A nanobody against a thioredoxin family protein

The target was a thioredoxin family protein from Desulfobacterales, possibly a single domain of it.

Target sequence: MGEPIEAEKPQGLEVKVLGPGCPNCEKLEQMVYQVMETENIIGSVEHVRDLEEIASYGLVGLPALVINGEVKSVGRFPRESQLRDWFEQAAVHGH

Starting nanobody (VHH): EVQLLESGGGLVQPGGSLRLSCAASGRTDNIYAMAWFRQAPGKERELVSEIYDDGSINYADSVKGRFTISRDNSKNTLYLQMNSLKPEDTAVYYCNAIIENGDFMLMYWGQGTLVTVSS

Predicted structure:
């Protein structure tokens, strides 16, 4: 079931912002879009408001930030520099 | 710092009724939302119903018309009136609360109360 390493295409960035429509959840989503645009990073952003889906992550705080399936931030706003670092590490880096 | 305690579960026959309560204690100012979830043996936990601070309410399709969620803010208590119960409603029912705390929110869960619907 392994994928060929040489044929593996880089995957894009998938960002989820978890939170039920609160102003701070909206601000985090806006920050995510802004950093992606500034850094020319290709990816998708989803704001997950569905409480059942949010609960499936088993988190104690909101908003939360999930990047490529990994929870990166819970119940806080990451600094812009931290967000940039996470996105660049997760994203496709072209030459 | 918030504790949620469910009660009102029990054994009932199909077609019966139960009323669940969830008492919230501790720092319960600024409750943003409360909800009931349930988990049947061997299944994932699923949303049953939710109620938000603005009064909006949602139900899972499987319980619409049979269950009624309500909240008494003066007592910090969440209720679930369950009517026309079916065997597929058998589960542990959990209370969930989302509390605003400054710039973020905290999620709390109760210990659960068992509802068994058996013919």
């Amino acid at each position: 079931m392994g994928e060929p390493i040489e044929a593996e295409k880089p995957q894009g960035l998938e960002v989820k912002v978890l939170g039920p429509g609160c102003p701070n959840c909206e601000k985090l989503e806006q920050m995510v879009y802004q950093v992606m645009e500034t850094e020319n990073i290709i990816g998708s952003v989803e704001h997950v408001r569905d409480l059942e889906e949010i609960a499936s992550y088993g988190l104690v705080g909101l908003p939360a930030l999930v990047i490529n399936g990994e929870v990166k931030s819970v119940g806080r706003f990451p600094r812009e520099s931290q967000l940039r670092d996470w996105f660049e590490q997760a994203a496709v880096h072209g030459h | 710092e918030v504790q949620l305690l469910e009660s009102g579960g029990g054994l009932v026959q199909p077609g019966g009724s139960l009323r669940l309560s969830c008492a919230a204690s501790g720092r319960t100012d600024n409750i943003y939302a409360m909800a009931w979830f349930r988990q049947a043996p061997g299944k994932e936990r699923e949303l049953v119903s939710e109620i938000y601070d603005d009064g909006s309410i949602n139900y899972a399709d499987s319980v619409k018309g049979r269950f009624t969620i309500s909240r008494d803010n003066s007592k910090n208590t969440l209720y679930l009136q369950m009517n026309s119960l079916k065997p597929e409603d058998t589960a542990v029912y959990y209370c969930n609360a989302i509390i605003e705390n400054g710039d973020f929110m905290l999620m709390y869960w109760g210990q659960g109360t068992l509802v068994t619907v058996s013919s």

The site on the target comprised the segment from Pro20 to Cys25, Arg49 and Asp50, a helix bearing Leu51, Glu52, Ile54 and Ala55, and the loops Leu59 to Pro63 and Gly75 to Phe77. At the outset, the binder's framework lay against that helix, CDR1 met target Pro20, and CDR3 paired its backbone with target Val60 and Leu62.

All structures and shifts in binding came from computation on predicted interfaces, and none was measured. Each candidate was made from the baseline, the best design up to that point. Numbering is sequential along each chain and follows no antibody scheme.

1. Predicted binding improved with Ala33Val, in CDR1. Alanine had made no stable contact with the target, whereas valine reached target Leu51. Binder Asp103 also settled against target Asn24, and binder Met107 left target Leu62. The two added methyl groups probably filled a space beside the leucine, burying nonpolar surface. The change was carried into the baseline.

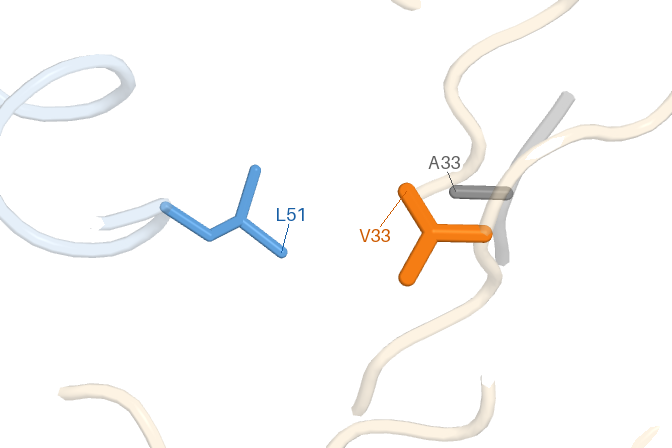
Ala33Val beside target Leu51, with the old side chain gray, the new one orange and the target blue. Here and below, any dashes link polar atoms that lie close in one sampled model; only those that persist from model to model count as bonds in the text.

2. Ile98Arg, in CDR3, placed the candidate far below the baseline in the predictions. Isoleucine had rested against target Leu51 and Leu62. The arginine variant could not be positioned reliably, so its contacts were unknown. A long, charged side chain would plausibly fit poorly between two leucines, which offer nothing to replace its hydration.

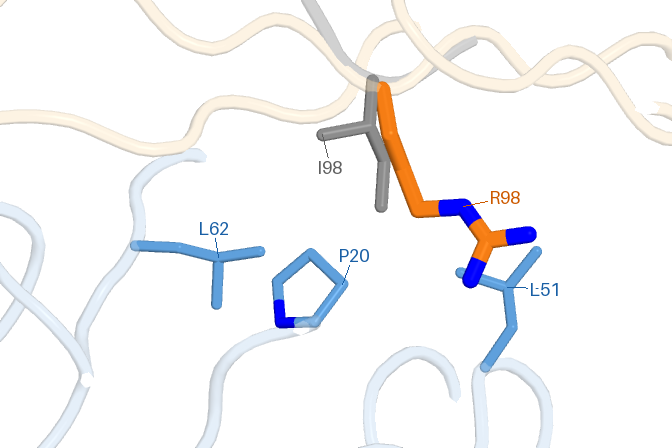
Ile98Arg laid onto the earlier design's pose, with target Pro20, Leu51 and Leu62.

3. After Leu106Ile, in CDR3, modelled binding remained comparable. Leucine had only grazed target Val60 and Gly61, and isoleucine grazed Val60 alone. Some neighbouring contacts shifted, but exchanging isomers at so peripheral a position apparently mattered little. The baseline kept leucine.

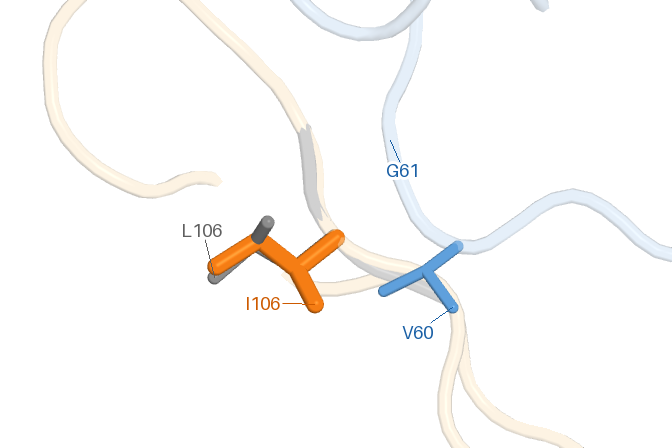
Leu106Ile with target Val60 and Gly61.

4. Met107Leu, in CDR3, was computed to be probably indistinguishable from the baseline. Leucine preserved the backbone hydrogen bond and packing with target Val60 and extended to target Gly61 and Leu62. Meanwhile binder Ile98 lost its contact with target Leu51, which may have offset the addition. The change was not adopted.

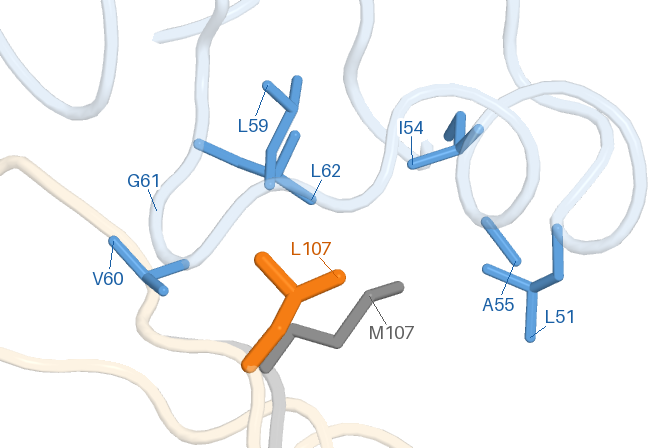
Met107Leu among target residues including Leu51, Val60, Gly61 and Leu62.

5. For Leu106Asn, the predicted outcome was essentially unchanged affinity. Asparagine replaced a glancing contact with a hydrogen bond to the backbone of target Val60. An amide must give up bonds to water to make such a bond, which could explain the lack of net benefit. Leucine stayed.

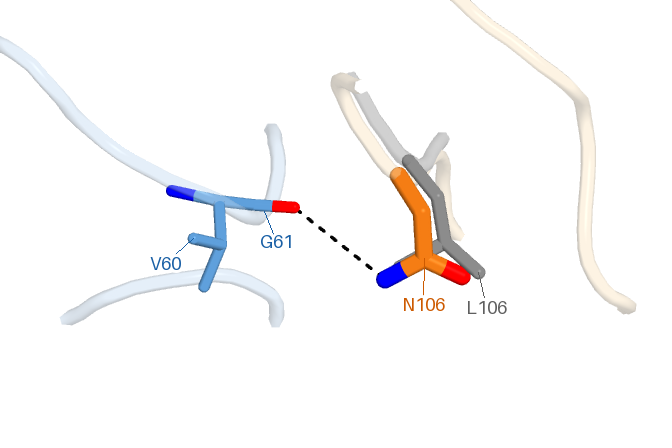
Leu106Asn with target Val60 and Gly61.

6. Predicted binding worsened with Phe104Ile and Met105Asn, both in CDR3. Position 104 moved from target Pro63 to Gly75 and Arg76. Asn105 kept the contact with target Cys22 and the backbone bond to Leu62, added packing on Leu62 and a hydrogen bond to Asn24, but lost Pro20. Binder Gly102 also bonded to target Asn24. The new polar bonds perhaps failed to repay the loss of nonpolar bulk, although neither change could be blamed alone. Both were discarded.

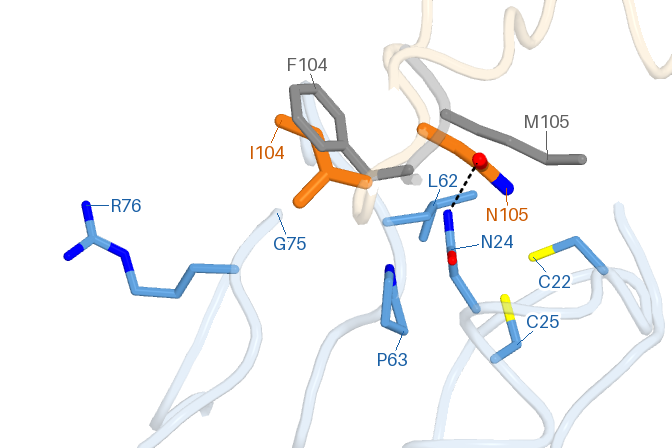
Phe104Ile and Met105Asn with target Cys22, Asn24, Leu62, Pro63, Gly75 and Arg76.

7. The calculation put Val33Ser below the baseline. Valine's contact with target Leu51 disappeared, and serine found no lasting partner. With no other contact altered, the result supported the inference that nonpolar packing at this position was useful. Valine was retained.

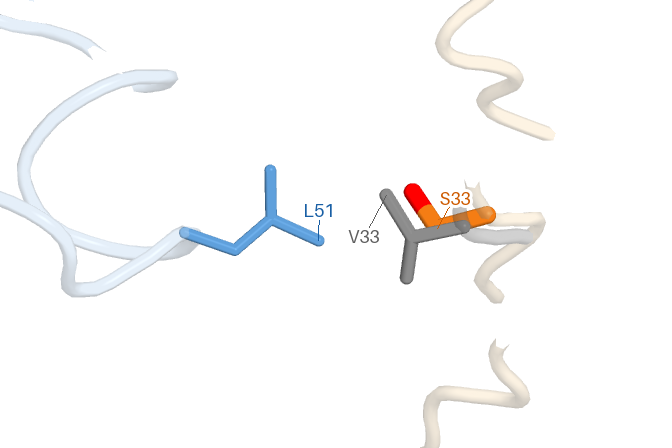
Val33Ser beside target Leu51.

8. After Val33Phe, expected binding deteriorated sharply. Where valine had fitted against target Leu51, phenylalanine yielded no dependable model of the complex. The ring was probably too large for the space, suggesting that hydrophobicity helped only within a size limit. The baseline stood.

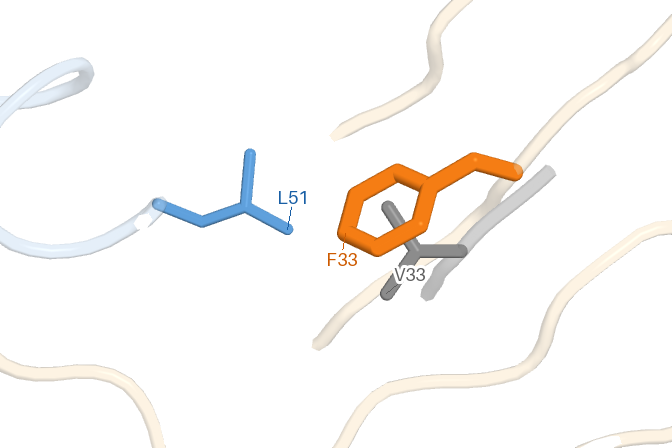
Val33Phe beside target Leu51.

9. Val33Pro was flagged as probably looser than the baseline in the predictions. Proline still touched target Leu51, but binder Tyr32 lost both its hydrogen bond and its packing with target Pro20, and binder Ile98 traded target Leu51 for Pro20. Proline's constrained backbone may have reshaped CDR1 at its neighbours' expense. The change was dropped.

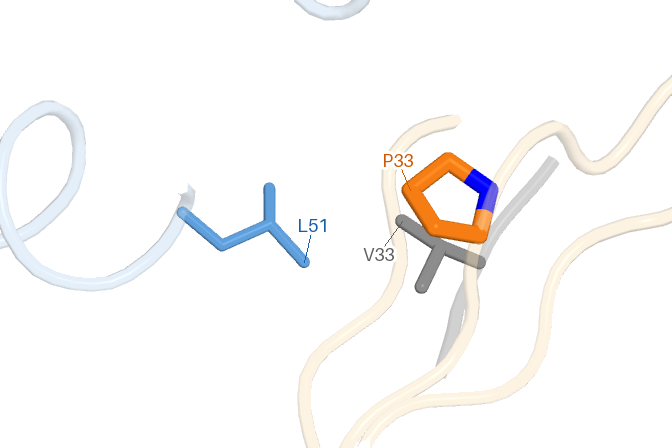
Val33Pro beside target Leu51.

10. For Asn96Ser, at the base of CDR3, the prediction was no appreciable change in affinity. Asparagine had only brushed target Leu51, and serine made no consistent contact. Binder Phe37, Ile98 and Met107 lost packing with target Glu52, Leu51 and Val60, respectively, and the contacts did not explain why this carried no cost. Asparagine stayed.

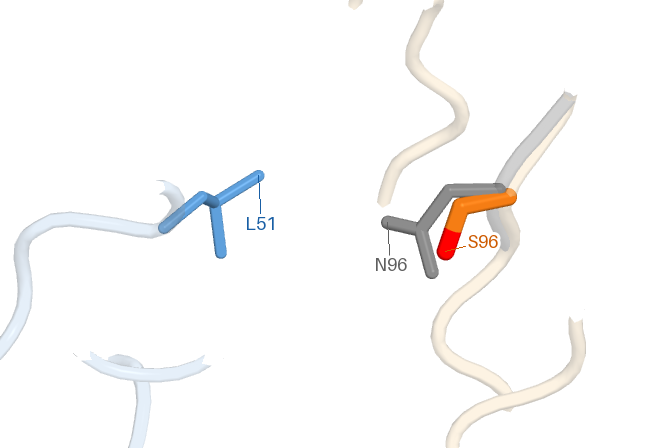
Asn96Ser beside target Leu51.

11. Predicted binding worsened greatly with Ile98Lys. As with arginine, no trustworthy arrangement emerged to replace the one in which isoleucine met target Leu51 and Leu62. Together the two results suggested that this nonpolar patch could not accommodate a long, positively charged side chain. Isoleucine was kept.

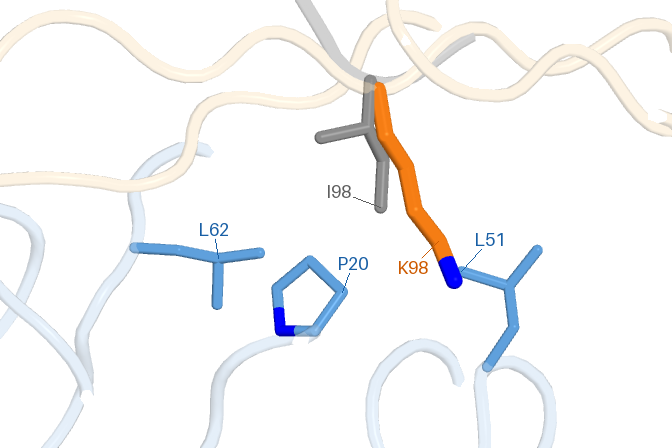
Ile98Lys laid onto the earlier design's pose, with target Pro20, Leu51 and Leu62.

12. Modelling placed Ile98Thr below the baseline. Threonine, branched like isoleucine but shorter and polar, only skimmed target Leu51 and Leu62. New contacts from binder Met107 to target Ile54 and Leu62 did not make up the difference. Position 98 thus appeared to need nonpolar reach even when charge was not at issue, and it remained isoleucine.

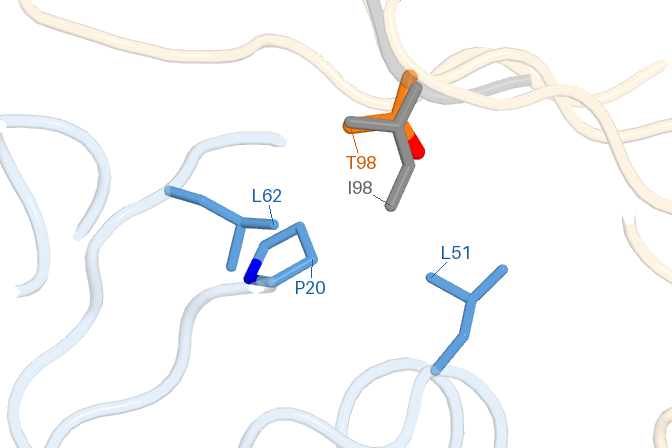
Ile98Thr with target Pro20, Leu51 and Leu62.

13. After Asp103Gly and Leu106Thr, both in CDR3, computed binding improved. Glycine kept the backbone hydrogen bond to target Asn24 while giving up aspartate's packing there, and threonine lay lightly against target Val60. Binder Met107 lost its packing on that valine, so the contacts offered no clear explanation. Glycine may have eased the loop's turn or spared the burial of a charge, but neither change was tested alone. Both entered the baseline.

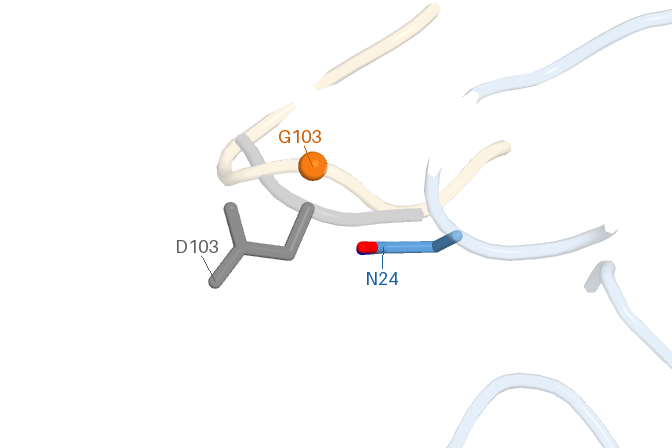
Asp103Gly beside target Asn24.

14. Tyr52Arg, in CDR2, was predicted to be probably tighter than the baseline. Tyrosine had no regular partner, whereas arginine hydrogen-bonded to the backbone of target Arg49. Binder Ile98 gained packing with target Pro20 and Leu62, and binder Tyr32 reached target Cys22 while losing its hydrogen bond to Pro20. Arginine's length and donor groups likely let it engage a backbone carbonyl, even on a residue of like charge. The change was carried forward.

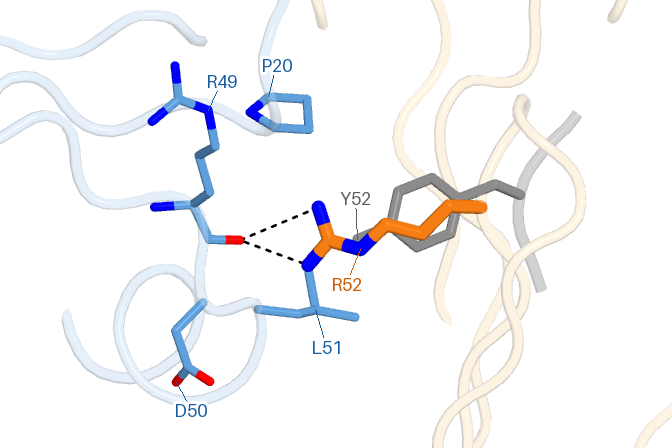
Tyr52Arg with target Pro20, Arg49, Asp50 and Leu51.

15. For Asn96Leu with Met107Val, the predicted affinity was about the same. Leu96 packed against target Leu51, and Val107 exchanged target Ala55 for Val60 and Leu62 while keeping the backbone bond to Val60. However, binder Ile98 lost target Pro20 and Leu51, and binder Glu46 approached the like charge of target Glu52. Packing seemed to have been merely redistributed, and the pair was set aside.

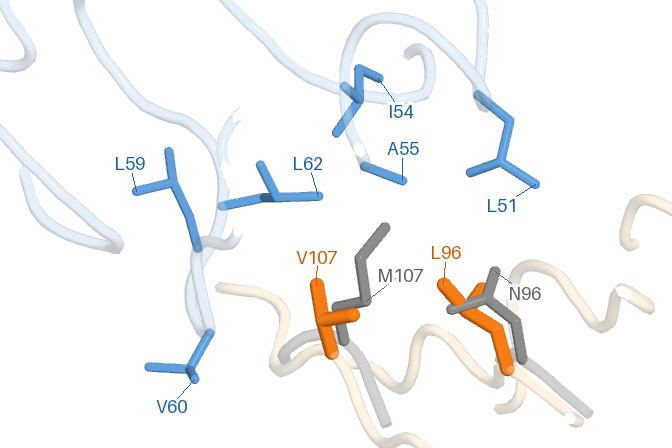
Asn96Leu and Met107Val among target residues including Leu51, Ala55, Val60 and Leu62.

16. Predicted binding held with Tyr32Met, in CDR1, and Phe104Trp. Tyrosine had lain against target Pro20 and Cys22, while methionine only brushed Pro20 and Gly21. Tryptophan covered the same target residues as phenylalanine did in this baseline: Asn24, Pro63, Gly75, Arg76 and Phe77. Either both changes were tolerated or their effects cancelled. Neither was kept.

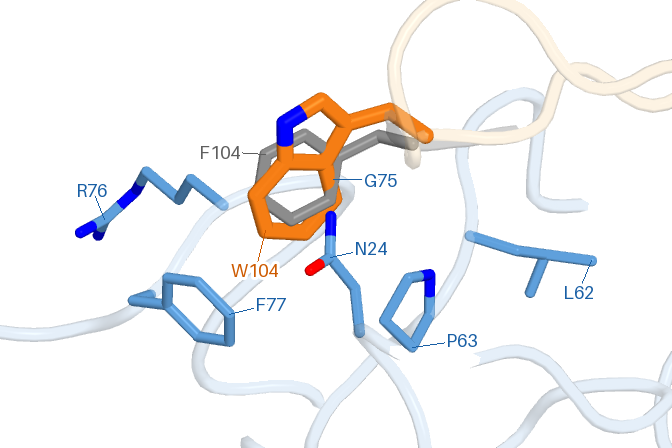
Phe104Trp with target Asn24, Leu62, Pro63 and Gly75 to Phe77.

17. The calculation placed Asn96Lys with Phe104Trp below the baseline. Tryptophan again preserved phenylalanine's contacts, while lysine grazed target Leu51 and Ala55. Binder Arg52 switched its hydrogen bond from target Arg49 to Pro20, and binder Tyr32 and Ile98 lost target Cys22 and Pro20, respectively. A charge beside nonpolar residues was the likelier cause, since serine and leucine at position 96 had appeared in neutral candidates, but lysine was not tested alone. The pair was rejected.

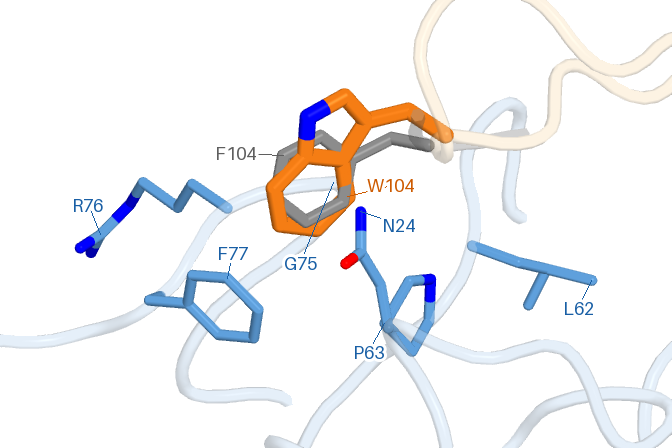
Phe104Trp in this candidate, with target Asn24, Leu62, Pro63 and Gly75 to Phe77.

18. After Phe104His, modelled binding remained comparable. Histidine sustained none of phenylalanine's contacts, binder Gly103 lost its bond to target Asn24, and binder Glu50 left target Leu51. Binder Met105 and Thr106 gained packing with target Pro63 and Val60, respectively. These gains may have compensated, or the phenyl ring may have contributed less than its broad footprint implied. Phenylalanine stayed.

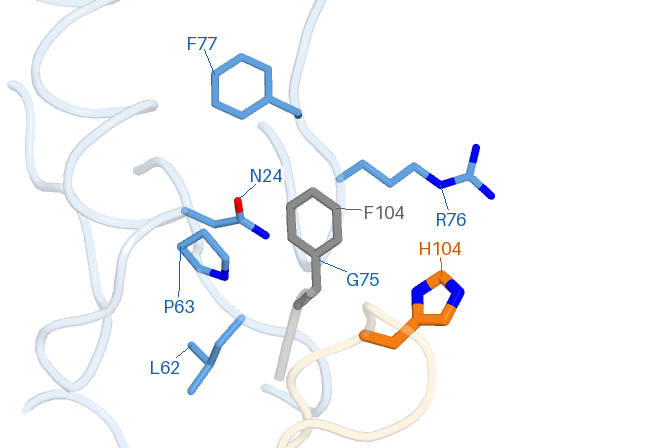
Phe104His with target Asn24, Leu62, Pro63 and Gly75 to Phe77.

19. Met105Trp was computed to be probably looser than the baseline. Tryptophan retained target Pro20, Cys22 and the backbone bond to Leu62, but lost methionine's packing against Leu62. Binder Tyr32, Glu50 and Ile98 also parted from target Cys22, Leu51 and Pro20, respectively. The rigid indole perhaps held apart surfaces to which flexible methionine could conform. Methionine was retained.

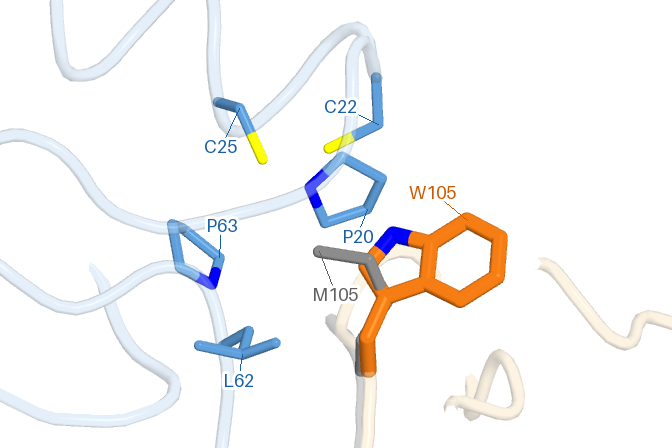
Met105Trp with target Pro20, Cys22, Cys25, Leu62 and Pro63.

The best design was candidate 14, which carried Ala33Val, Tyr52Arg, Asp103Gly and Leu106Thr. Its predicted binding was far better than that of the starting nanobody, and its interface was modelled with confidence.

Final sequence: EVQLLESGGGLVQPGGSLRLSCAASGRTDNIYVMAWFRQAPGKERELVSEIRDDGSINYADSVKGRFTISRDNSKNTLYLQMNSLKPEDTAVYYCNAIIENGGFMTMYWGQGTLVTVSS

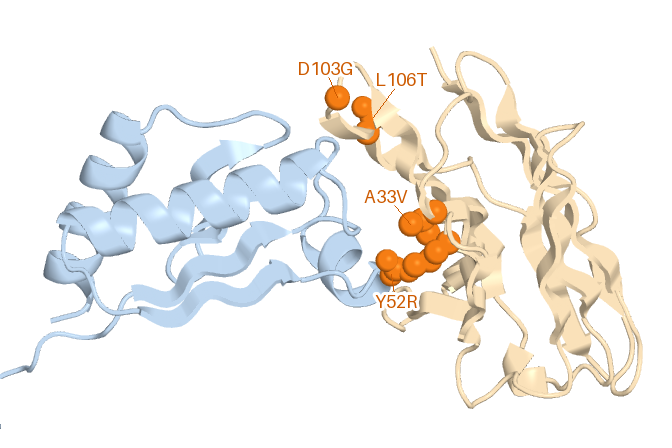
The final complex, with the target pale blue, the binder pale orange and the side chains that differ from the start as orange spheres.

The predictions favored well-fitted nonpolar side chains around target Leu51, Leu62 and Pro20. Binder position 33 did best with valine, ahead of smaller, polar, aromatic or backbone-constraining alternatives. Position 98 did best with isoleucine. Methionine at 105 was preferred to tryptophan and, within a paired change, to asparagine. Framework Phe37, Leu47 and Trp109 covered the target helix, although they were never varied.

The favored polar contacts mostly involved backbone atoms. Binder Arg52 reached the main chain of target Arg49, while the binder's backbone at 103, 105 and 107 bonded to target Asn24, Leu62 and Val60. Glycine at 103 and threonine at 106 were supported only as a pair. Positions 104, 106 and 107 were more permissive, accepting respectively other aromatic rings, polar or aliphatic residues, and other aliphatic residues.

Above all, the predictions disfavored long, positively charged side chains at binder position 98 and a bulky ring at 33, followed by proline or serine at 33, threonine at 98, tryptophan at 105 and possibly lysine at 96. An added contact was no guarantee of predicted gain, particularly when neighbouring residues lost their own.